# Mutating a nanobody against a Bacteroidota nucleotidyltransferase substrate binding protein

Target, a nucleotidyltransferase substrate binding protein from Bacteroidota (possibly one domain of it): MENEDIRWVQRFNNFNKALNSLGVAIEEFREDENDEIVKVGMIKFFEMTYELAWNTMKDYYENQGETGIQGSKDAIKLSFTRGLITDAQKWFDMVDSRKLSVHTYDEDTANEVAKDIVDTYYNLFIQLQTRLQLEKLSS

Starting nanobody (VHH), numbered sequentially along the chain: QVQLAESGGGLVQPGGSLRLSCSASGGTSRIQAMGWYRQAPGKQRELVASIPVRVAGNTNYADSVKGRFTISRDNVEKRVYLEMNNLKPEDTAVYYCNAIDVYDSYWGQGTQVTVSS

Folding the sequences together gives this model.
Amino acid sequence: MENEDIRWVQRFNNFNKALNSLGVAIEEFREDENDEIVKVGMIKFFEMTYELAWNTMKDYYENQGETGIQGSKDAIKLSFTRGLITDAQKWFDMVDSRKLSVHTYDEDTANEVAKDIVDTYYNLFIQLQTRLQLEKLSS
Amino acid sequence: QVQLAESGGGLVQPGGSLRLSCSASGGTSRIQAMGWYRQAPGKQRELVASIPVRVAGNTNYADSVKGRFTISRDNVEKRVYLEMNNLKPEDTAVYYCNAIDVYDSYWGQGTQVTVSS
């Protein structure tokens, strides 16, 4: 069994760890949405999970011989075209939120990103996780 | 190690209904999502429905079951249900409960659902 040595699987395992940390942070955030430390921590876990998500997509398709994936938008577009993900516009909205997350010193920006993480992006990550575990089972 | 226990499969006529149940036990505190998958003879295992269990979130359904199947969870216990209505012969498969946590995914033994006249 050398599944654990495949690059996209190793990345996927790290994605799962980051997603777990994000889930914990979301639970804590919902208990006290005014806790600035928890909110910033949740946004940081979102950033980590996002980076691991699109890099997992990239590694997955490079393992199949794809070349020319030059960033998150390429990975998302290919994943949508090939049926790995479905809600492409919501994933592209996430790209924009990732750019905004570097400005969390602004309270309105942090609140907007936090709301979108809880309402939309966490669910997109769970959908990706569910889909990729079937690919891991098949390999 | 998470242990999954499925129940509720069986033989039913077309148009009938079944309710599947799955409970998780063992190290369940880190389960992020649970769901139902199915595998018909000669086909690959496919997602039927999934639901986040750690935080509130949206359910996800295969297109072939939307409007007929409903996944739900017990918030206190790590348990999920699949209410299957208006069953069709093409729904015949072994149905597997699945749980995903940080390190691994876990599968039940499967329960047979057969839709036949």

All structures and binding changes here are a computational model's predictions, not experimental observations.

## Ile100Ser

Relative to the parent, here the starting nanobody, Ile100Ser was predicted to bind worse. Ile100 in CDR3 had packed against the target's Gln129, Thr130 and Gln133, whereas the serine variant could not be placed reliably. Even polar residues offer carbon surfaces to pack against, and serine was probably too small to cover them.

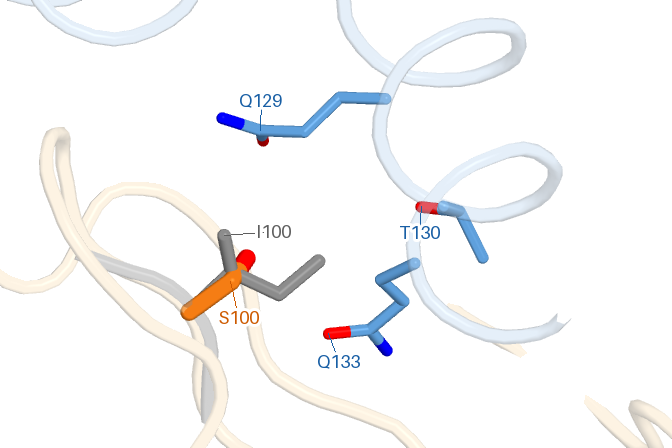
Ile100Ser laid onto the parent's pose, with the old side chain gray, the new one orange, and target Gln129, Thr130 and Gln133 blue. These views use one predicted model apiece and draw its polar contacts as dashes; the discussion ignores those that don't recur across predictions.

## Ile100Leu

The modelled interface after Ile100Leu was plausibly less stable. Again, isoleucine's packing gave way to an uncertain binding mode. Leucine matches isoleucine in size and greasiness but branches farther from the backbone, so I suspect shape mattered here as well as bulk.

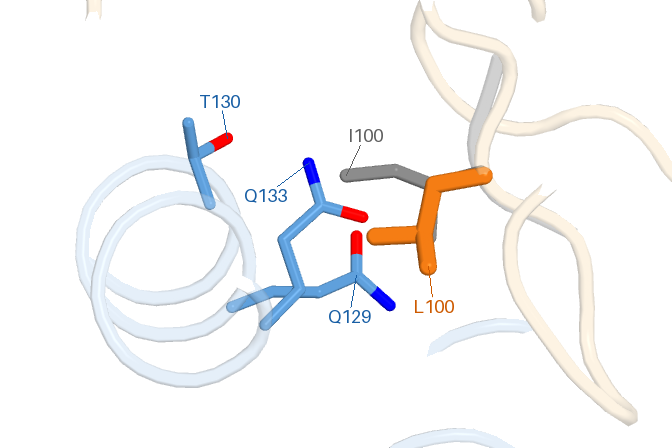
Ile100Leu beside target Gln129, Thr130 and Gln133.

## Ser50Arg

With Ser50Arg, the nanobody was expected to bind more loosely. Ser50 in CDR2 had only grazed the target's Thr130, and no convincing complex emerged with arginine. A long, charged side chain may have been hard to accommodate so near the target's helix.

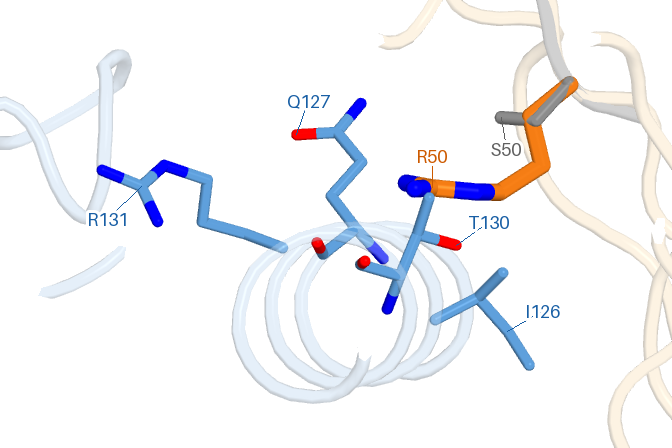
Ser50Arg laid onto the parent's pose, near target Ile126, Gln127, Thr130 and Arg131.

## Asp104Gly

The binder bearing Asp104Gly performed about like the parent in the predictions. Neither residue at this CDR3 position made a lasting target contact. Elsewhere, binder Gln32 lost its hydrogen bond to target Gln129 and binder Val55 stopped packing on Glu27, apparently at little cost. The original nanobody remained the parent.

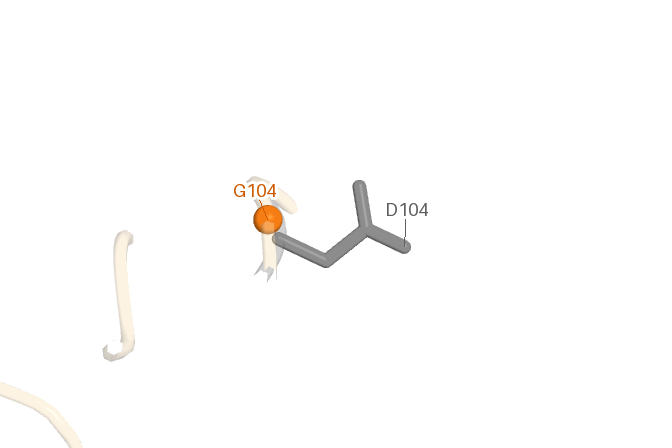
Asp104Gly, with no target residue close enough to draw.

## Val55Phe

The computed interaction suffered with Val55Phe. Val55 in CDR2 had nestled against the target's Gly23, Ile26, Glu27 and Tyr122, but phenylalanine left the binding mode unresolved. That largely hydrophobic patch seemed to suit a compact nonpolar group, with too little room for a ring.

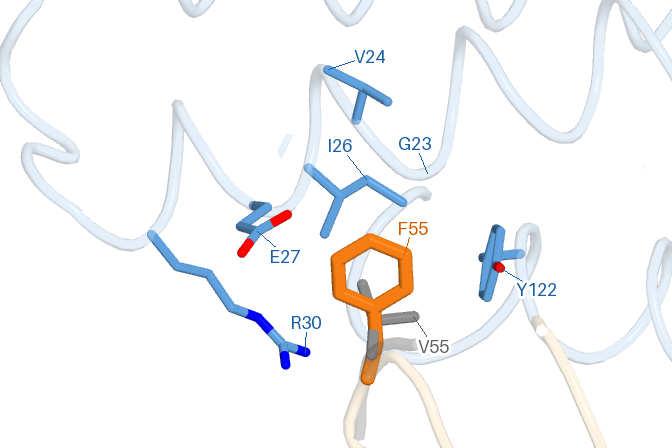
Val55Phe among target Gly23, Val24, Ile26, Glu27, Arg30 and Tyr122.

## Asn58Leu

Set against the parent, Asn58Leu showed superior predicted binding. In CDR2, Asn58 had rested on the target's Asn123, while leucine packed on Tyr122, an aromatic partner that plausibly suited it well. Binder Pro52 also gained packing on Ile126 and binder Arg54 a hydrogen bond to Asn20, although Val55 lost contact with Glu27. This variant became the parent.

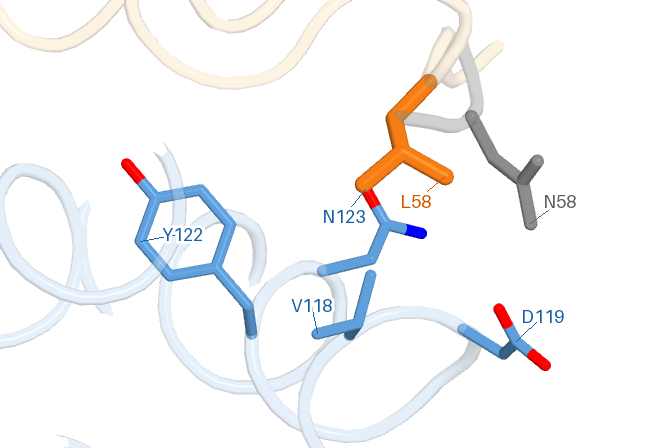
Asn58Leu near target Val118, Asp119, Tyr122 and Asn123.

## Gln32Met

Compared with the new parent, Gln32Met was predicted to bind far worse. Gln32 in CDR1 had hydrogen-bonded to the target's Asn16 backbone and to Gln129, while packing on Asn20. The methionine variant had no dependable placement. Methionine has similar reach but no amide, which suggested that the polar tip mattered.

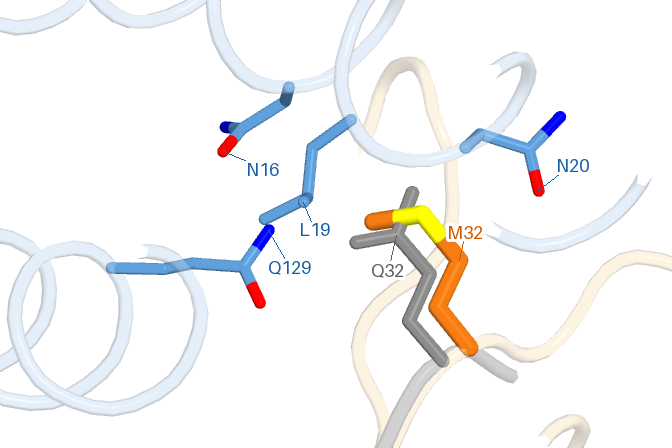
Gln32Met beside target Asn16, Leu19, Asn20 and Gln129.

## Gln32His

After Gln32His, the computed interface was plausibly less stable. Histidine kept the hydrogen bond to target Gln129 and the packing on Asn20, but only packed against Asn16 instead of bonding to its backbone. Elsewhere, the binder's Pro52, Arg54 and Asn60 lost contacts with Ile126, Gly23 and Gln127, respectively. A rigid polar ring seemed only a partial substitute for the flexible amide.

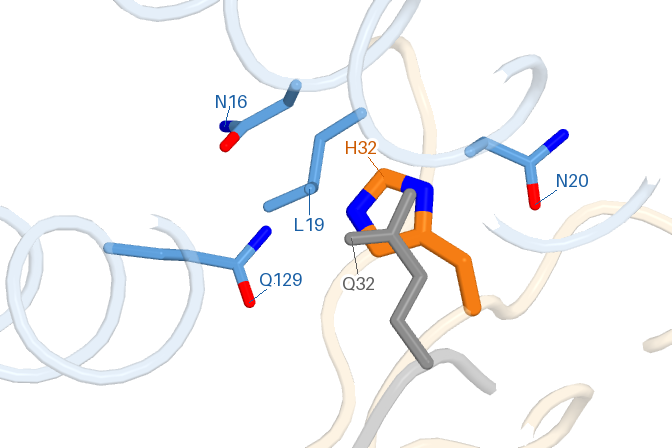
Gln32His beside target Asn16, Leu19, Asn20 and Gln129.

## Arg30Asp

Once it carried Arg30Asp, the nanobody was expected to bind more tightly, and this became the parent. Neither the binder's Arg30 in CDR1 nor its replacement touched the target consistently, and binder Arg54 lost its packing on Val24. The contacts did not explain the gain, though altered loop preferences or longer-range electrostatics were possibilities.

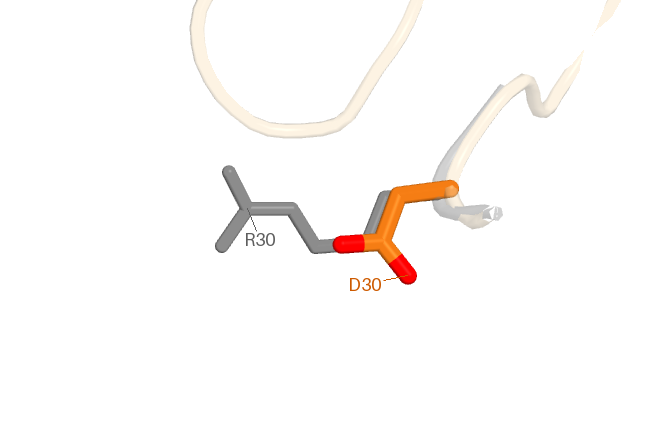
The binder's Arg30Asp, with no target residue close enough to draw.

## Ser105Lys

The binder bearing Ser105Lys underperformed the parent by a wide margin in the predictions. Ser105 in CDR3 had hydrogen-bonded to the target's Gln133, whereas the lysine variant could not be positioned with confidence. Lysine can donate hydrogen bonds too, but was probably much too long for this spot.

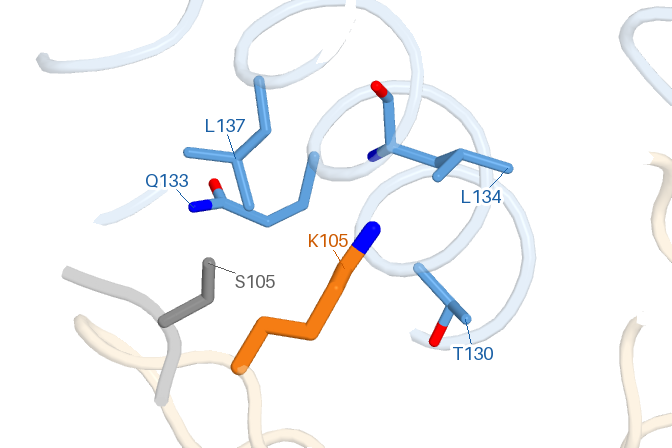
Ser105Lys near target Thr130, Gln133, Leu134 and Leu137.

## Ile100Tyr

The predicted interaction suffered badly with Ile100Tyr. Isoleucine's fit against target Gln129, Thr130 and Gln133 was replaced by no trustworthy arrangement at all. With a smaller residue, an isomer and now an aromatic all faring worse, the site appeared to prefer isoleucine's particular size and shape.

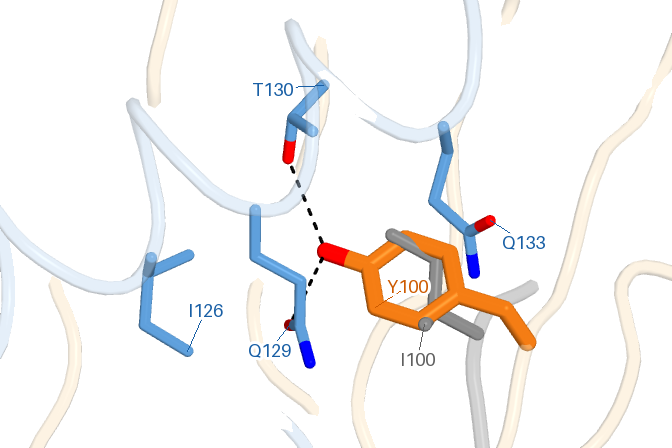
Ile100Tyr near target Ile126, Gln129, Thr130 and Gln133.

## Val55Thr

Against the parent, Val55Thr showed far inferior computed binding. Valine's packing on target Ile26 and Tyr122 disappeared, and threonine made a backbone hydrogen bond with Glu27 instead. Binder Pro52 also came off Ile126, while binder Arg45 and Arg54 gained packing on Leu137 and Val24.

Threonine is nearly valine's shape, with a hydroxyl replacing a methyl. Together with the phenylalanine result, this suggested that the position needed to be both compact and nonpolar.

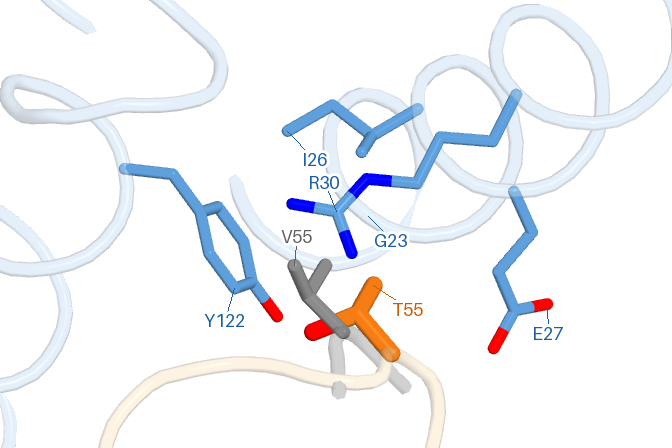
Val55Thr among target Gly23, Ile26, Glu27, Arg30 and Tyr122.

## Arg54Asn

Relative to the parent, Arg54Asn was predicted to bind worse. Asparagine at this CDR2 position kept arginine's hydrogen bond to target Asn20 and its packing on Gly23, but lost both the salt bridge and the packing with Glu27. The binder's Val55 and Leu58 gained packing on Gly23 and Tyr122, while its Ile100 left Thr130. Asparagine was probably too short to engage Asn20 and Glu27 together.

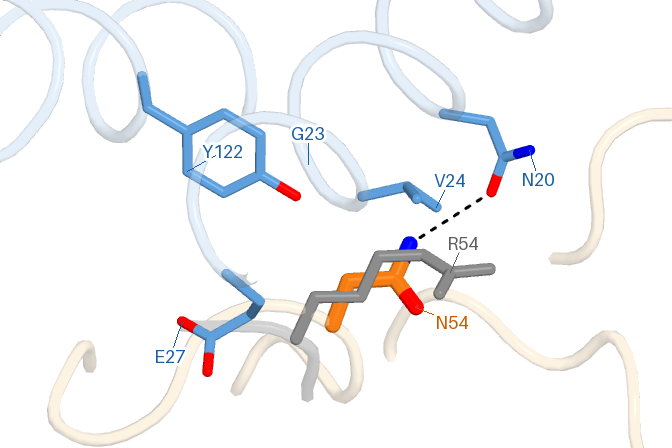
Arg54Asn facing target Asn20, Gly23, Val24, Glu27 and Tyr122.

## Arg54His

The modelled interface after Arg54His was plausibly more stable, making this the next parent. Histidine hydrogen-bonded to both Asn20 and Glu27 on the target and packed on Gly23, Val24 and Glu27. Arginine's salt bridge was gone, so spanning those polar partners seemed to matter more than charge.

Elsewhere, binder Asp104 gained a salt bridge to Lys136, binder Arg45 and Leu58 gained packing on Leu137 and Tyr122, and Ile100 lost Thr130. The benefit may therefore not have been entirely local.

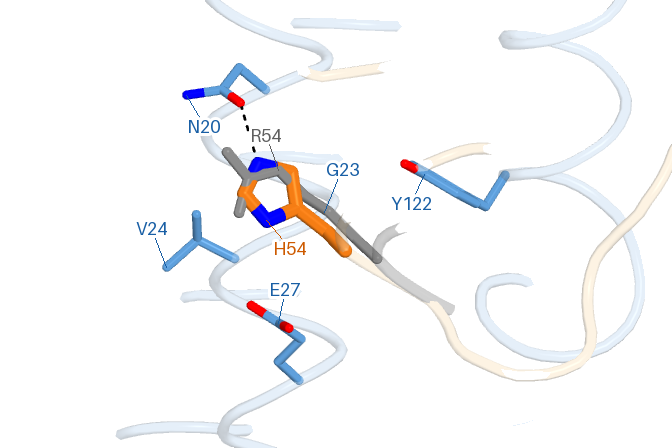
Arg54His facing target Asn20, Gly23, Val24, Glu27 and Tyr122.

## Val102Ser

With Val102Ser, the nanobody was expected to bind more loosely. Val102 in CDR3 had packed on the target's Lys17 and Asn20, but serine reached only Lys17. Binder Tyr103 picked up Lys17 as well, while Gln32 lost a hydrogen bond to the Asn20 backbone. Valine's extra nonpolar bulk probably helped seat the nanobody around Asn20.

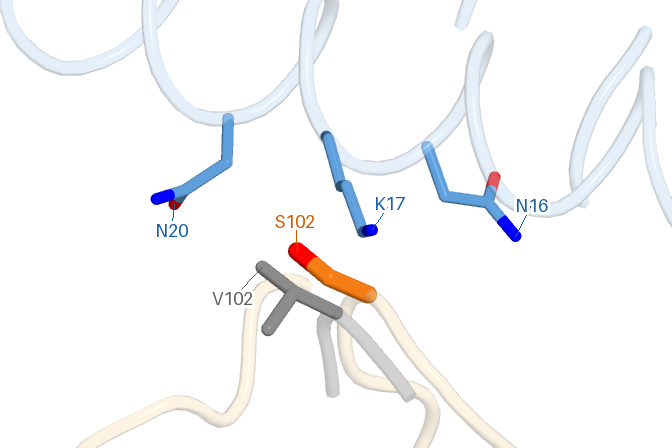
Val102Ser near target Asn16, Lys17 and Asn20.

## Gln32Phe

The binder bearing Gln32Phe fell far short of the parent in predicted binding. Glutamine had hydrogen-bonded to the backbone of target Asn16 and Asn20, whereas phenylalanine only packed on those residues and Leu19. That fitted the earlier pattern: histidine, which retained some hydrogen bonding, cost less than either nonpolar replacement.

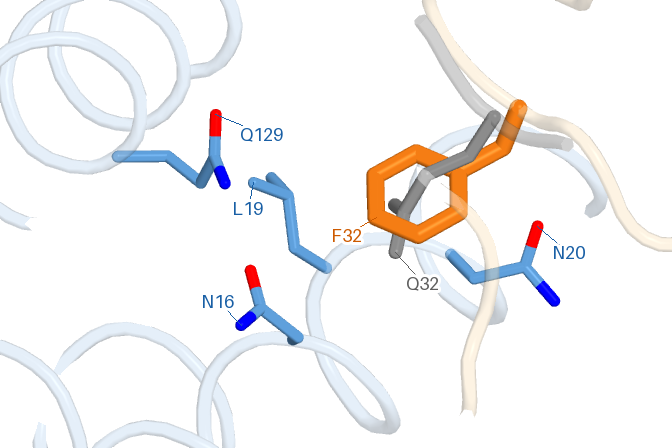
Gln32Phe beside target Asn16, Leu19, Asn20 and Gln129.

## Ser105Met

The computed interaction suffered heavily with Ser105Met. In this parent, serine only brushed the target's Gln133, and methionine packed against it. However, binder Tyr37 lost its hydrogen bond to Gln133, and the binder's Arg45 and His54 lost packing on Leu134 and Val24. As with lysine, I would guess that a long side chain crowded the area, charged or not.

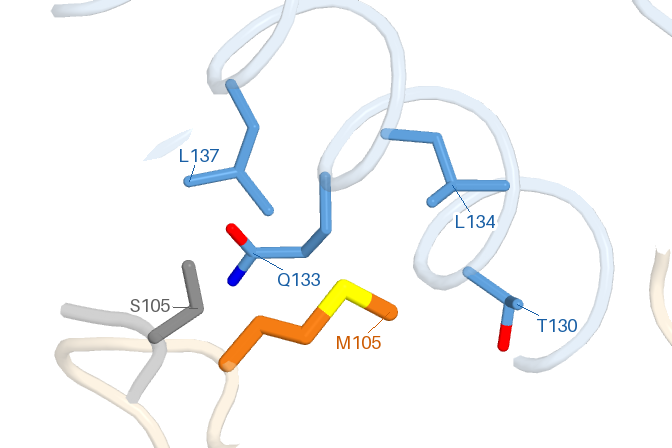
Ser105Met near target Thr130, Gln133, Leu134 and Leu137.

## Ala33Thr

Set against the parent, Ala33Thr showed superior predicted binding and was kept. Ala33 in CDR1 had scarcely reached the target's Gln129, whereas threonine hydrogen-bonded to it. Binder Leu47 gained packing on Thr130, while Val102 lost Lys17. A small hydroxyl-bearing residue apparently supplied a partner for the glutamine's amide without crowding it.

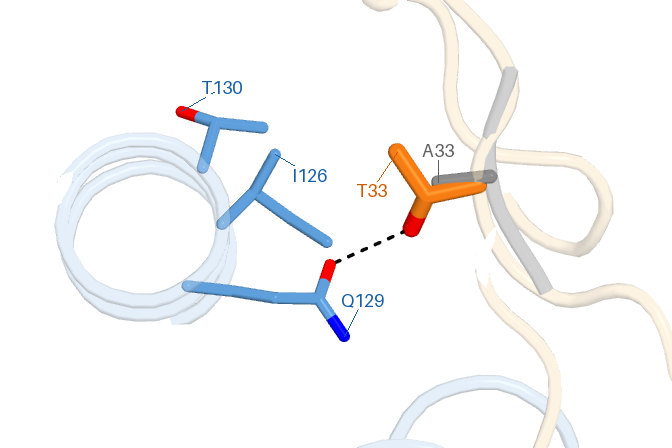
Ala33Thr near target Ile126, Gln129 and Thr130.

## The resulting nanobody

The best design combined Arg30Asp, Ala33Thr, Arg54His and Asn58Leu. It was predicted to bind far better than the starting nanobody, and its interface was modelled with confidence.

Final sequence: QVQLAESGGGLVQPGGSLRLSCSASGGTSDIQTMGWYRQAPGKQRELVASIPVHVAGLTNYADSVKGRFTISRDNVEKRVYLEMNNLKPEDTAVYYCNAIDVYDSYWGQGTQVTVSS

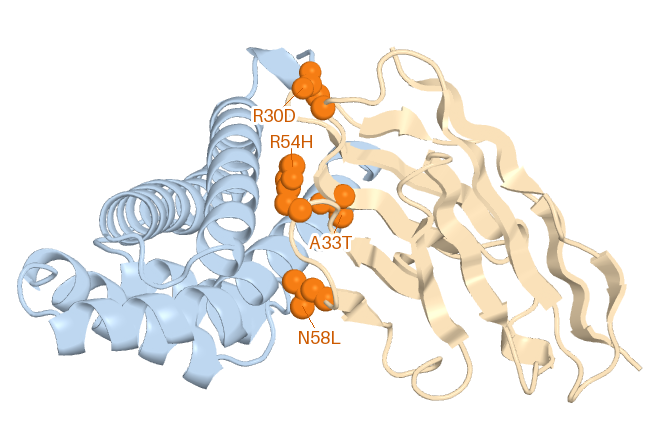
The whole final complex, with the target pale blue, the binder pale orange, and side chains that differ from the start as orange spheres.

## What this target wants from a binder

On this helical surface, the predictions favored well-placed hydrogen bonds. Binder position 32 did best as glutamine, bonding to the target's Asn16 and Asn20 backbone, and position 33 as threonine, bonding to Gln129. Position 54 favored histidine, which linked Asn20 and Glu27.

They also favored closely fitted aliphatic side chains: binder Val55 on target Ile26 and Tyr122, Leu58 on Tyr122 and Asn123, Ile100 on Gln129 and Gln133, and Val102 on Asn20. Binder positions 50 and 105 did better as serine than with the long residues tried, and Ser105 joined Tyr37 and Asn98 in hydrogen bonding to target Gln133. The binder's Asp30 was preferred to arginine without an evident contact to explain it.

Further modelled support came from binder Pro52 on target Tyr122 and Ile126, and Ala56 in a backbone hydrogen bond with target Arg30. In the framework, Tyr37, Arg45 and Trp107 covered the Leu134 and Leu137 patch, Leu47 packed on Thr130, and Asn60 bonded to Asn123 and Gln127. None of those binder residues was mutated, so their importance was untested.

The predictions argued against nonpolar residues at binder position 32, aromatics at 55 or 100, small polar residues at 55, 100 or 102, long side chains at 50 or 105, and a residue at 54 too short to reach Glu27. Even conservative swaps such as Ile100Leu and Val55Thr were disfavored.